# Editing a minibinder against the ATP synthase delta subunit

The target was the delta subunit of the mitochondrial ATP synthase F(1) complex from Archosauria, part of the enzyme's central stalk. The site lay across its beta strands and adjoining loops, facing two helices of a 78-residue minibinder. All structures and binding changes here were computed, not measured.

Target sequence: MIRARQLLRLAALPPPRARSYADAAAGPAAMAFTFASPTQVFYNGTTVKQVDVPTLTGSFGILASHVPTLQVLKPGVVTVYAEDGTATKYFVSSGSVTVNADSTVQVLAEEAVTMDMLDLATAKSNLEKAVSEMAAASDEAARAEAQIKVEANEALVKALE

Starting binder: GKRKLRRIFLLRYKEMMNTQERLQRRQRILIREAEEAEEDDEDKEEKEQLLRFFKRYFKRFEERFEEFEEAMLKLFRR

Predicted starting complex, target first:
Amino acid sequence: MIRARQLLRLAALPPPRARSYADAAAGPAAMAFTFASPTQVFYNGTTVKQVDVPTLTGSFGILASHVPTLQVLKPGVVTVYAEDGTATKYFVSSGSVTVNADSTVQVLAEEAVTMDMLDLATAKSNLEKAVSEMAAASDEAARAEAQIKVEANEALVKALE
Amino acid sequence: GKRKLRRIFLLRYKEMMNTQERLQRRQRILIREAEEAEEDDEDKEEKEQLLRFFKRYFKRFEERFEEFEEAMLKLFRR
Repeated sequence: MIRARQLLRLAALPPPRARSYADAAAGPAAMAFTFASPTQVFYNGTTVKQVDVPTLTGSFGILASHVPTLQVLKPGVVTVYAEDGTATKYFVSSGSVTVNADSTVQVLAEEAVTMDMLDLATAKSNLEKAVSEMAAASDEAARAEAQIKVEANEALVKALE
Repeated sequence: GKRKLRRIFLLRYKEMMNTQERLQRRQRILIREAEEAEEDDEDKEEKEQLLRFFKRYFKRFEERFEEFEEAMLKLFRR
């Protein structure tokens, strides 16, 4: 994993040794949530009650005072629960989530849209196109790209049905 | 067992690295677009806000990733 070692060397600064997790006692309902894609910020340090994210093991619920972790998003639905009980749903294609000891959570998705803007018929058409692209792929890079599209569109169709 | 857990950690490690590389590529594109934007372009401020978010996000990612690597190394030393 040559690229992995290069990334690690570039990030060689030691983590701050300041606070461990003493901050957990300060804010049981005060999770500051940030969620963006490369084109849009959906939440920027906004207090929320809970966030559900799609991971390898299924939907993963994040509350205030959750232990620190790093998770990779799979194609699926992110659900954000506001303090007033409102649930807003977003579809994401991929990305990652960081949960930190200071009760902050960051989600950066490669692509994200609200579920309201999605159409099942379009998702099915895009799935068919991605499958055709994979079947027609002449090299491994093109096939891998098409496979990512197939996985994303399959998840989208499942979410909209 | 330990063998299944090791496979899960390796899969997560690979997915984390691949995801990070793709997101860093998107960041580099955004940096170029912000540098090319005219000073009075309304999109320039939005691009700069996104860049500040990416910088903060990658810092958090690196902190959590170092913790993940330490756990993985302890698992594989046995």

The binder's first helix ran from target Leu70 and Val72 toward Glu110. Its second laid aromatic side chains around target Ala36, Pro38, Leu108 and Leu70. Each round edited the baseline, the best binder so far.

## Round 1

Lysine 44 to arginine, leucine 50 to threonine and arginine 64 to lysine, all in the second helix, were strongly disfavored by the calculation. Leu50 had covered target Pro38 through Val41, Arg64 had hydrogen-bonded to target Asn100, and Lys44 had no regular partner. No reliable pose emerged, so lost packing or hydrogen bonding was only a possible cause.

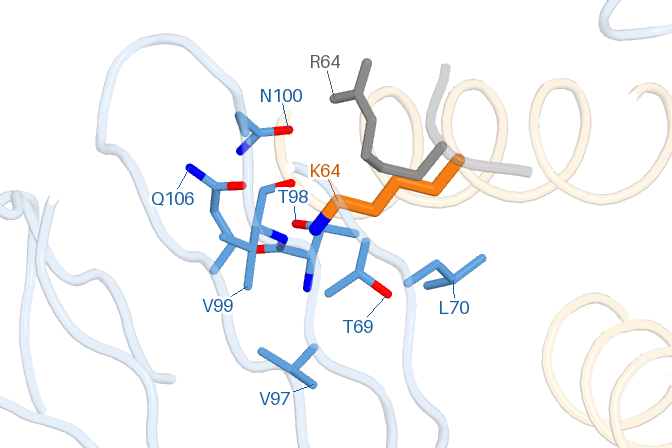
Arginine 64 to lysine, overlaid on the earlier pose near target Leu70, Thr98 and Asn100, with the old side chain gray, the new one orange and target residues blue. The close-ups each come from a single predicted structure, whose polar contacts are dashed; the text goes by what most predictions agree on, which may be fewer bonds.

## Round 2

With leucine 11 to aspartate, leucine 50 to asparagine, arginine 64 to alanine and glutamate 69 to lysine, the modelled interface deteriorated sharply. The binder could not be placed confidently. Of the replaced residues, only Leu50 and Arg64 had steadily touched the target, making them natural suspects.

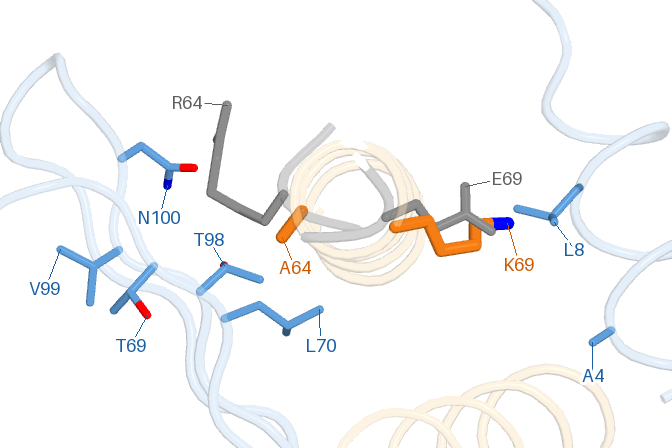
Arginine 64 to alanine and glutamate 69 to lysine, overlaid on the earlier pose near target Leu70 and Asn100.

## Round 3

Alanine 71 to aspartate was predicted to diminish binding greatly, leaving the pose uncertain. Contacts did not explain this, since binder Ala71 had no steady ones. Aspartate is a poor helix former and may have destabilized the second helix.

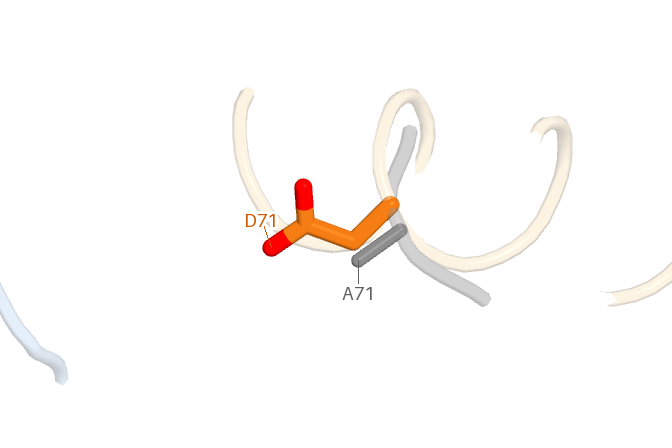
Alanine 71 to aspartate, overlaid on the earlier pose, with no target residue close enough to draw.

## Round 4

Arginine 26 to methionine, phenylalanine 53 to valine, arginine 60 to glutamine and phenylalanine 65 to tryptophan were heavily disfavored, with no dependable pose. Methionine could not reproduce Arg26's hydrogen bond to the target's Glu110 backbone, nor glutamine Arg60's salt bridge to target Asp102. Valine also offered less surface to target Thr34, Ala36 and Leu108. Any of these could have contributed.

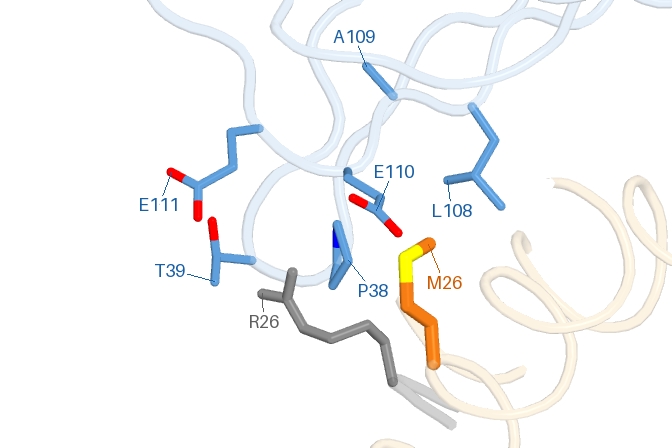
Arginine 26 to methionine, overlaid on the earlier pose near target Pro38 and Glu110.

## Round 5

After glutamate 21 to tryptophan, phenylalanine 54 to leucine and glutamate 69 to histidine, the modelled interface deteriorated badly. Of these positions, only 54 had engaged the target, at Pro38 and Leu108. Leucine may have filled that hydrophobic space less well, but there was no trustworthy pose to check.

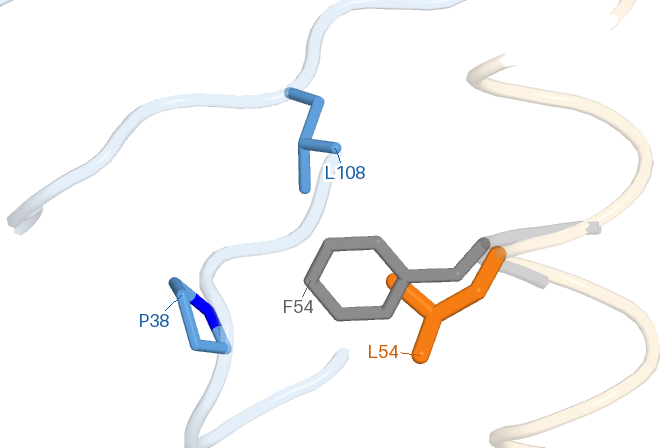
Phenylalanine 54 to leucine, overlaid on the earlier pose beside target Pro38 and Leu108.

## Round 6

Methionine 16 to tyrosine, phenylalanine 65 to methionine and glutamate 69 to tryptophan were predicted to diminish binding severely. Met16 and Phe65 had converged on target Leu70 from different helices. A rigid ring at 16 might have crowded that junction, though the variant's placement was unresolved.

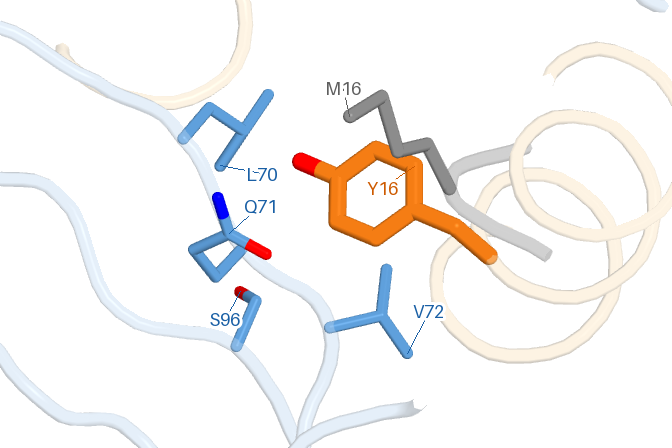
Methionine 16 to tyrosine, overlaid on the earlier pose near target Leu70 and Val72.

## Round 7

Threonine 19 to valine improved the modelled interface and entered the baseline. Both side chains rested against target Gly95 from the first helix. Valine keeps threonine's branched shape but replaces its hydroxyl with a methyl, which probably suited a spot where the hydroxyl had made no hydrogen bond to the target.

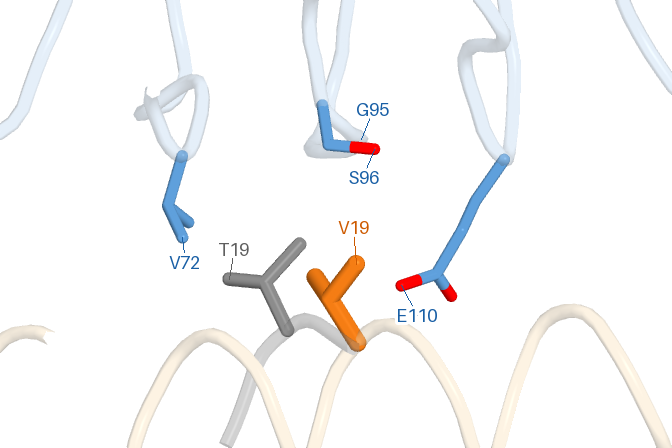
Threonine 19 to valine beside target Val72, Gly95 and Ser96.

## Round 8

Glutamate 15 to tryptophan, phenylalanine 54 to methionine, arginine 64 to histidine and glutamate 67 to methionine were strongly disfavored, giving no credible pose. Glu15 had lain against target Leu56 and Val72, where tryptophan may have been too bulky. Replacing the binder's Phe54 ring or shortening its Arg64 could equally have mattered.

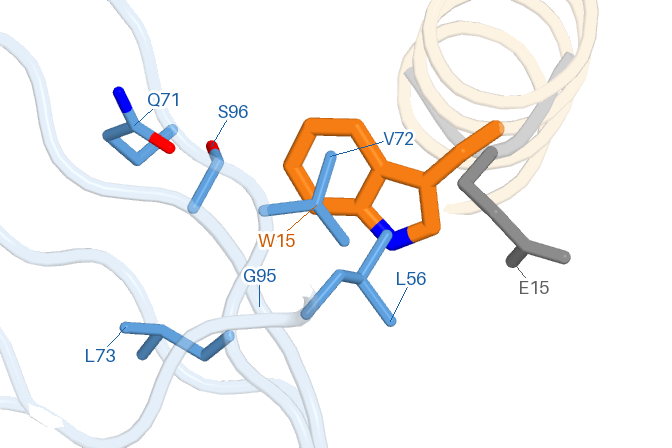
Glutamate 15 to tryptophan, overlaid on the earlier pose near target Leu56 and Val72.

## Round 9

Phenylalanine 9 to glutamine, arginine 12 to leucine, arginine 26 to alanine and glutamate 70 to glutamine greatly diminished predicted binding. The arginines had hydrogen-bonded to the target backbone at Leu70 and Glu110, respectively. Their replacements could not, perhaps loosening the first helix, although the resulting pose was unreliable.

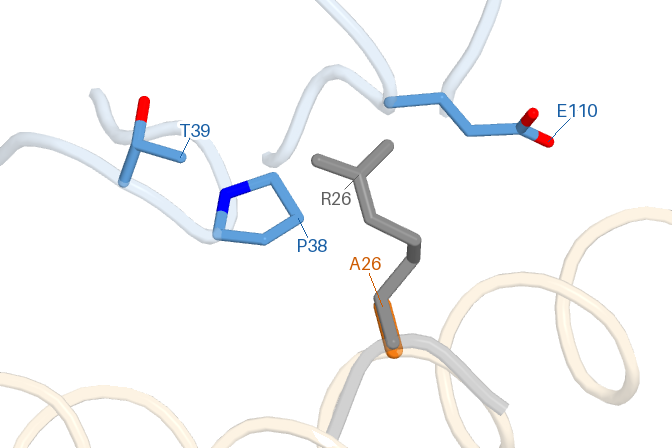
Arginine 26 to alanine near target Pro38, Thr39 and Glu110.

## Round 10

Tyrosine 57 to glutamate was disfavored by the calculation. The tyrosine had hydrogen-bonded to target Ser96 and leaned on Gln106 and Leu108. Glutamate instead hydrogen-bonded to target Gln106 and touched Thr34 and Leu108.

The binder shifted, bringing its Leu30 onto target Pro38 but separating its Leu23 from target Leu108 and breaking Arg26's bond to the target backbone. The gains apparently did not cover the losses.

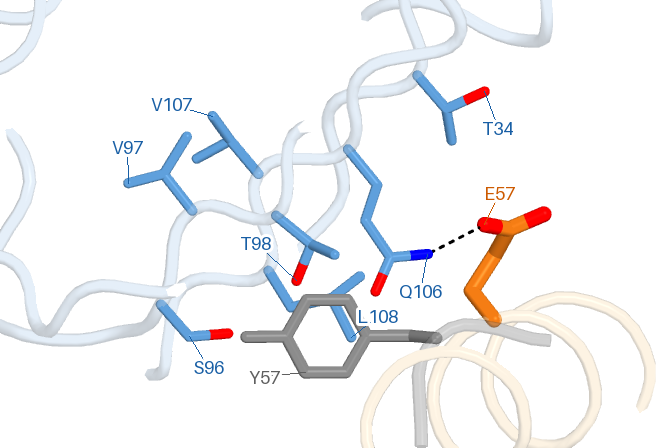
Tyrosine 57 to glutamate among target Thr34, Ser96, Gln106 and Leu108.

## Round 11

With leucine 23 to lysine, arginine 60 to threonine and alanine 71 to tyrosine, the modelled interface deteriorated steeply and lacked a convincing pose. Lysine put a charge where Leu23 had met target Leu108 and Glu110, while threonine could not form a salt bridge with target Asp102. Either was a plausible cost.

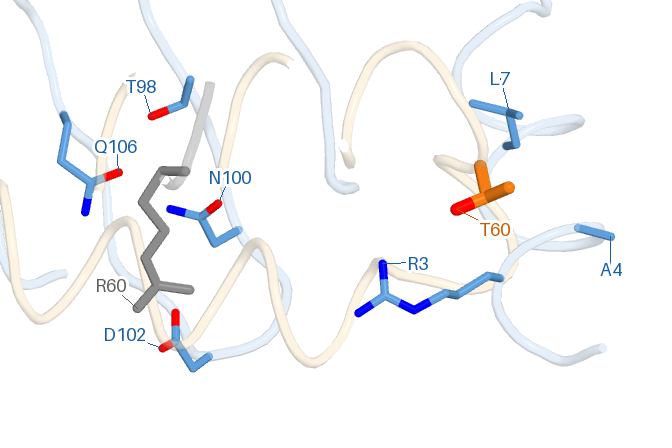
Arginine 60 to threonine, overlaid on the earlier pose near target Asn100, Asp102 and Gln106.

## Round 12

Phenylalanine 9 to glutamine, methionine 16 to leucine, alanine 37 to glutamate and arginine 64 to alanine were heavily disfavored. Leu16 preserved the packing against target Leu70 and Val72. Ala64 still reached target Leu70 but lost Thr69, Thr98 and the Asn100 hydrogen bond, while binder Arg56 gained a bond to target Asn44. The losses at 64 may have hurt, but indirect effects from position 9 or loop position 37 could not be excluded.

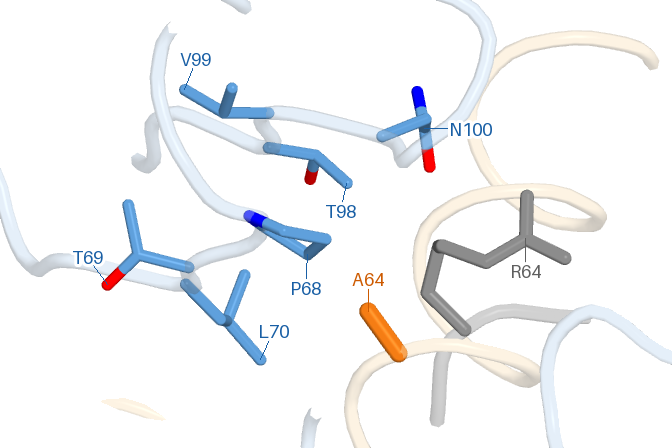
Arginine 64 to alanine near target Thr69, Leu70, Thr98 and Asn100.

## Round 13

Methionine 16 to isoleucine, phenylalanine 54 to valine and arginine 60 to threonine were predicted to diminish binding sharply, and no clear pose formed. All three introduced shorter, beta-branched side chains. These may have suited the helices poorly or fallen short of target partners such as Val72, Pro38 and Asp102.

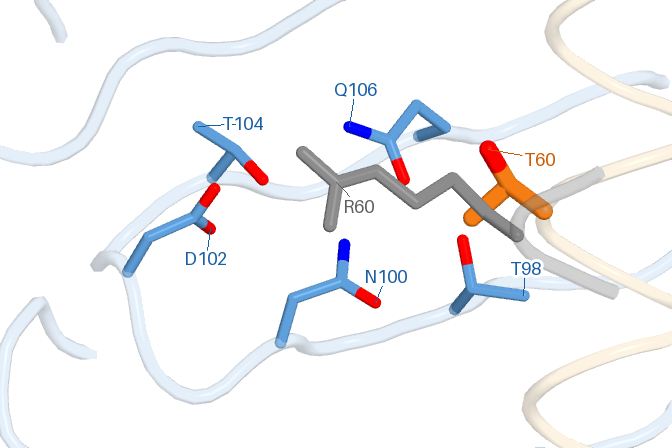
Arginine 60 to threonine, overlaid on the earlier pose near target Thr98, Asn100 and Asp102.

## Round 14

Leucine 50 to threonine, tyrosine 57 to glutamate and leucine 75 to arginine were predicted to boost binding, and all were carried forward. Thr50 kept target Thr39 and Gln40 while releasing Pro38 and Val41. Glu57 again hydrogen-bonded to target Gln106, and position 75 remained without a steady partner. As the pose shifted, binder Leu30 gained target Pro38 and Thr39, and binder Met16 gained target Gln71.

The contacts lost in round 10 were lost here too. Since Glu57 alone had been disfavored, Thr50, Arg75 or both presumably made the shifted arrangement worthwhile.

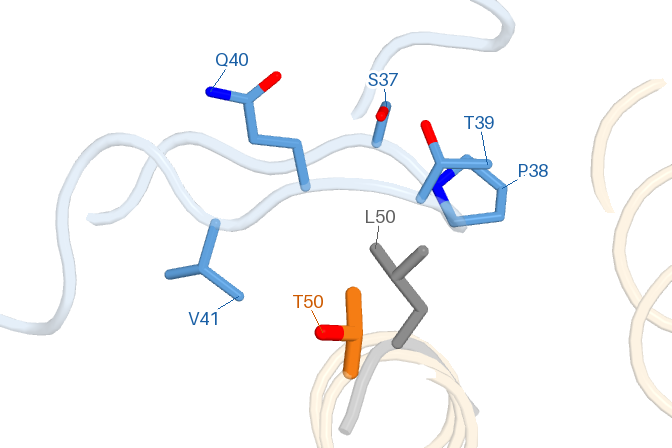
Leucine 50 to threonine near target Pro38 through Val41, with the old binder overlaid on the new pose.

## Round 15

Leucine 23 to valine, threonine 50 to asparagine, phenylalanine 53 to serine and glutamate 57 to tyrosine made the modelled interface deteriorate greatly, leaving the placement doubtful. Phe53 had spanned target Thr34, Ala36, Val41 and Asn44, a patch serine could hardly cover. Restoring tyrosine may also have sacrificed the hydrogen bonds to target Gln106.

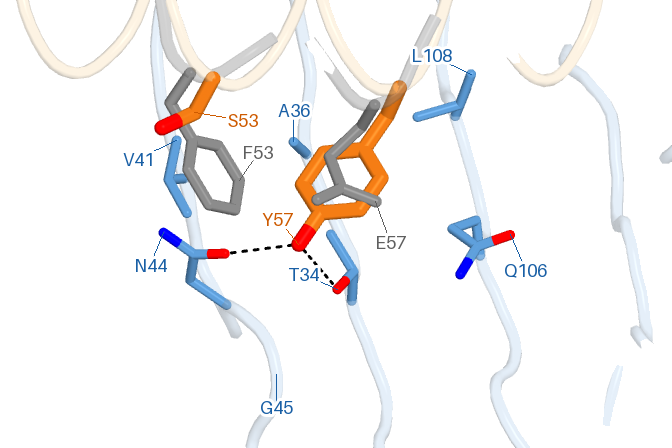
Glutamate 57 to tyrosine and phenylalanine 53 to serine near target Thr34, Ala36, Val41 and Gln106.

## Round 16

Methionine 16 to leucine, arginine 52 to asparagine, arginine 64 to alanine and phenylalanine 65 to leucine were favored by the calculation and joined the baseline. The pose shifted, with Leu16 retaining target Leu70, Gln71 and Val72, and Leu65 retaining target Leu70. Ala64 gave up the bond to target Asn100 and only grazed Leu70 and Thr98. Position 52 had no steady contact before or after.

These contacts did not explain the gain. Leu16 and Ala64 had also appeared in round 12, so the accompanying edits or the altered pose probably mattered.

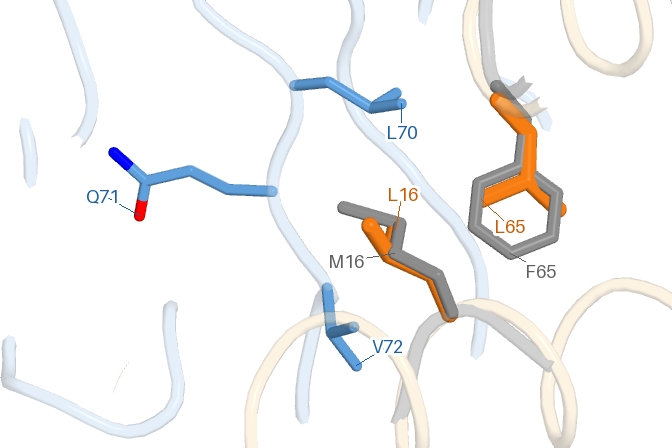
Methionine 16 to leucine and phenylalanine 65 to leucine near target Leu70, Gln71 and Val72, with the old binder overlaid on the new pose.

## What the target wants from a binder

The best design came from round 16 and carried Leu16, Val19, Thr50, Asn52, Glu57, Ala64, Leu65 and Arg75. Its interface was confidently predicted and strongly favored over the starting one.

Final binder: GKRKLRRIFLLRYKELMNVQERLQRRQRILIREAEEAEEDDEDKEEKEQTLNFFKREFKRFEEALEEFEEAMLKRFRR

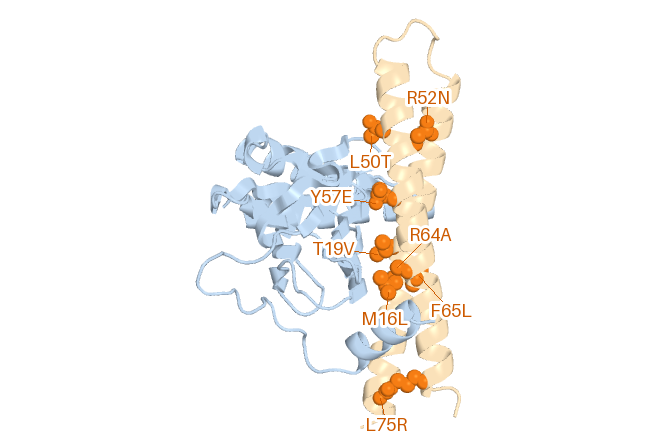
The final complex, with the target pale blue, the binder pale orange and side chains differing from the start as orange spheres.

The predictions favored hydrophobic cover over two target patches. Binder Leu16, Val19, Phe61 and Leu65 covered the region of target Leu70, Val72 and Gly95, with valine at 19 the only gain isolated to one edit. Binder rings Phe53 and Phe54 covered target Ala36, Pro38, Val41 and Leu108, helped at the proline by binder Leu30 and Leu51.

Around these patches, the favored design matched polar partners: binder Arg22 and Arg26 beside target Glu110, a small Thr50 against target Thr39 and Gln40, and Glu57 bonded to target Gln106. That glutamate was favored only alongside Thr50 and Arg75.

The calculation argued against aspartate at binder position 71, despite its lack of contacts. It also disfavored every combination that shrank binder Phe53 or Phe54 or replaced Leu23, Arg26 or Arg60, although none of those edits was tested alone.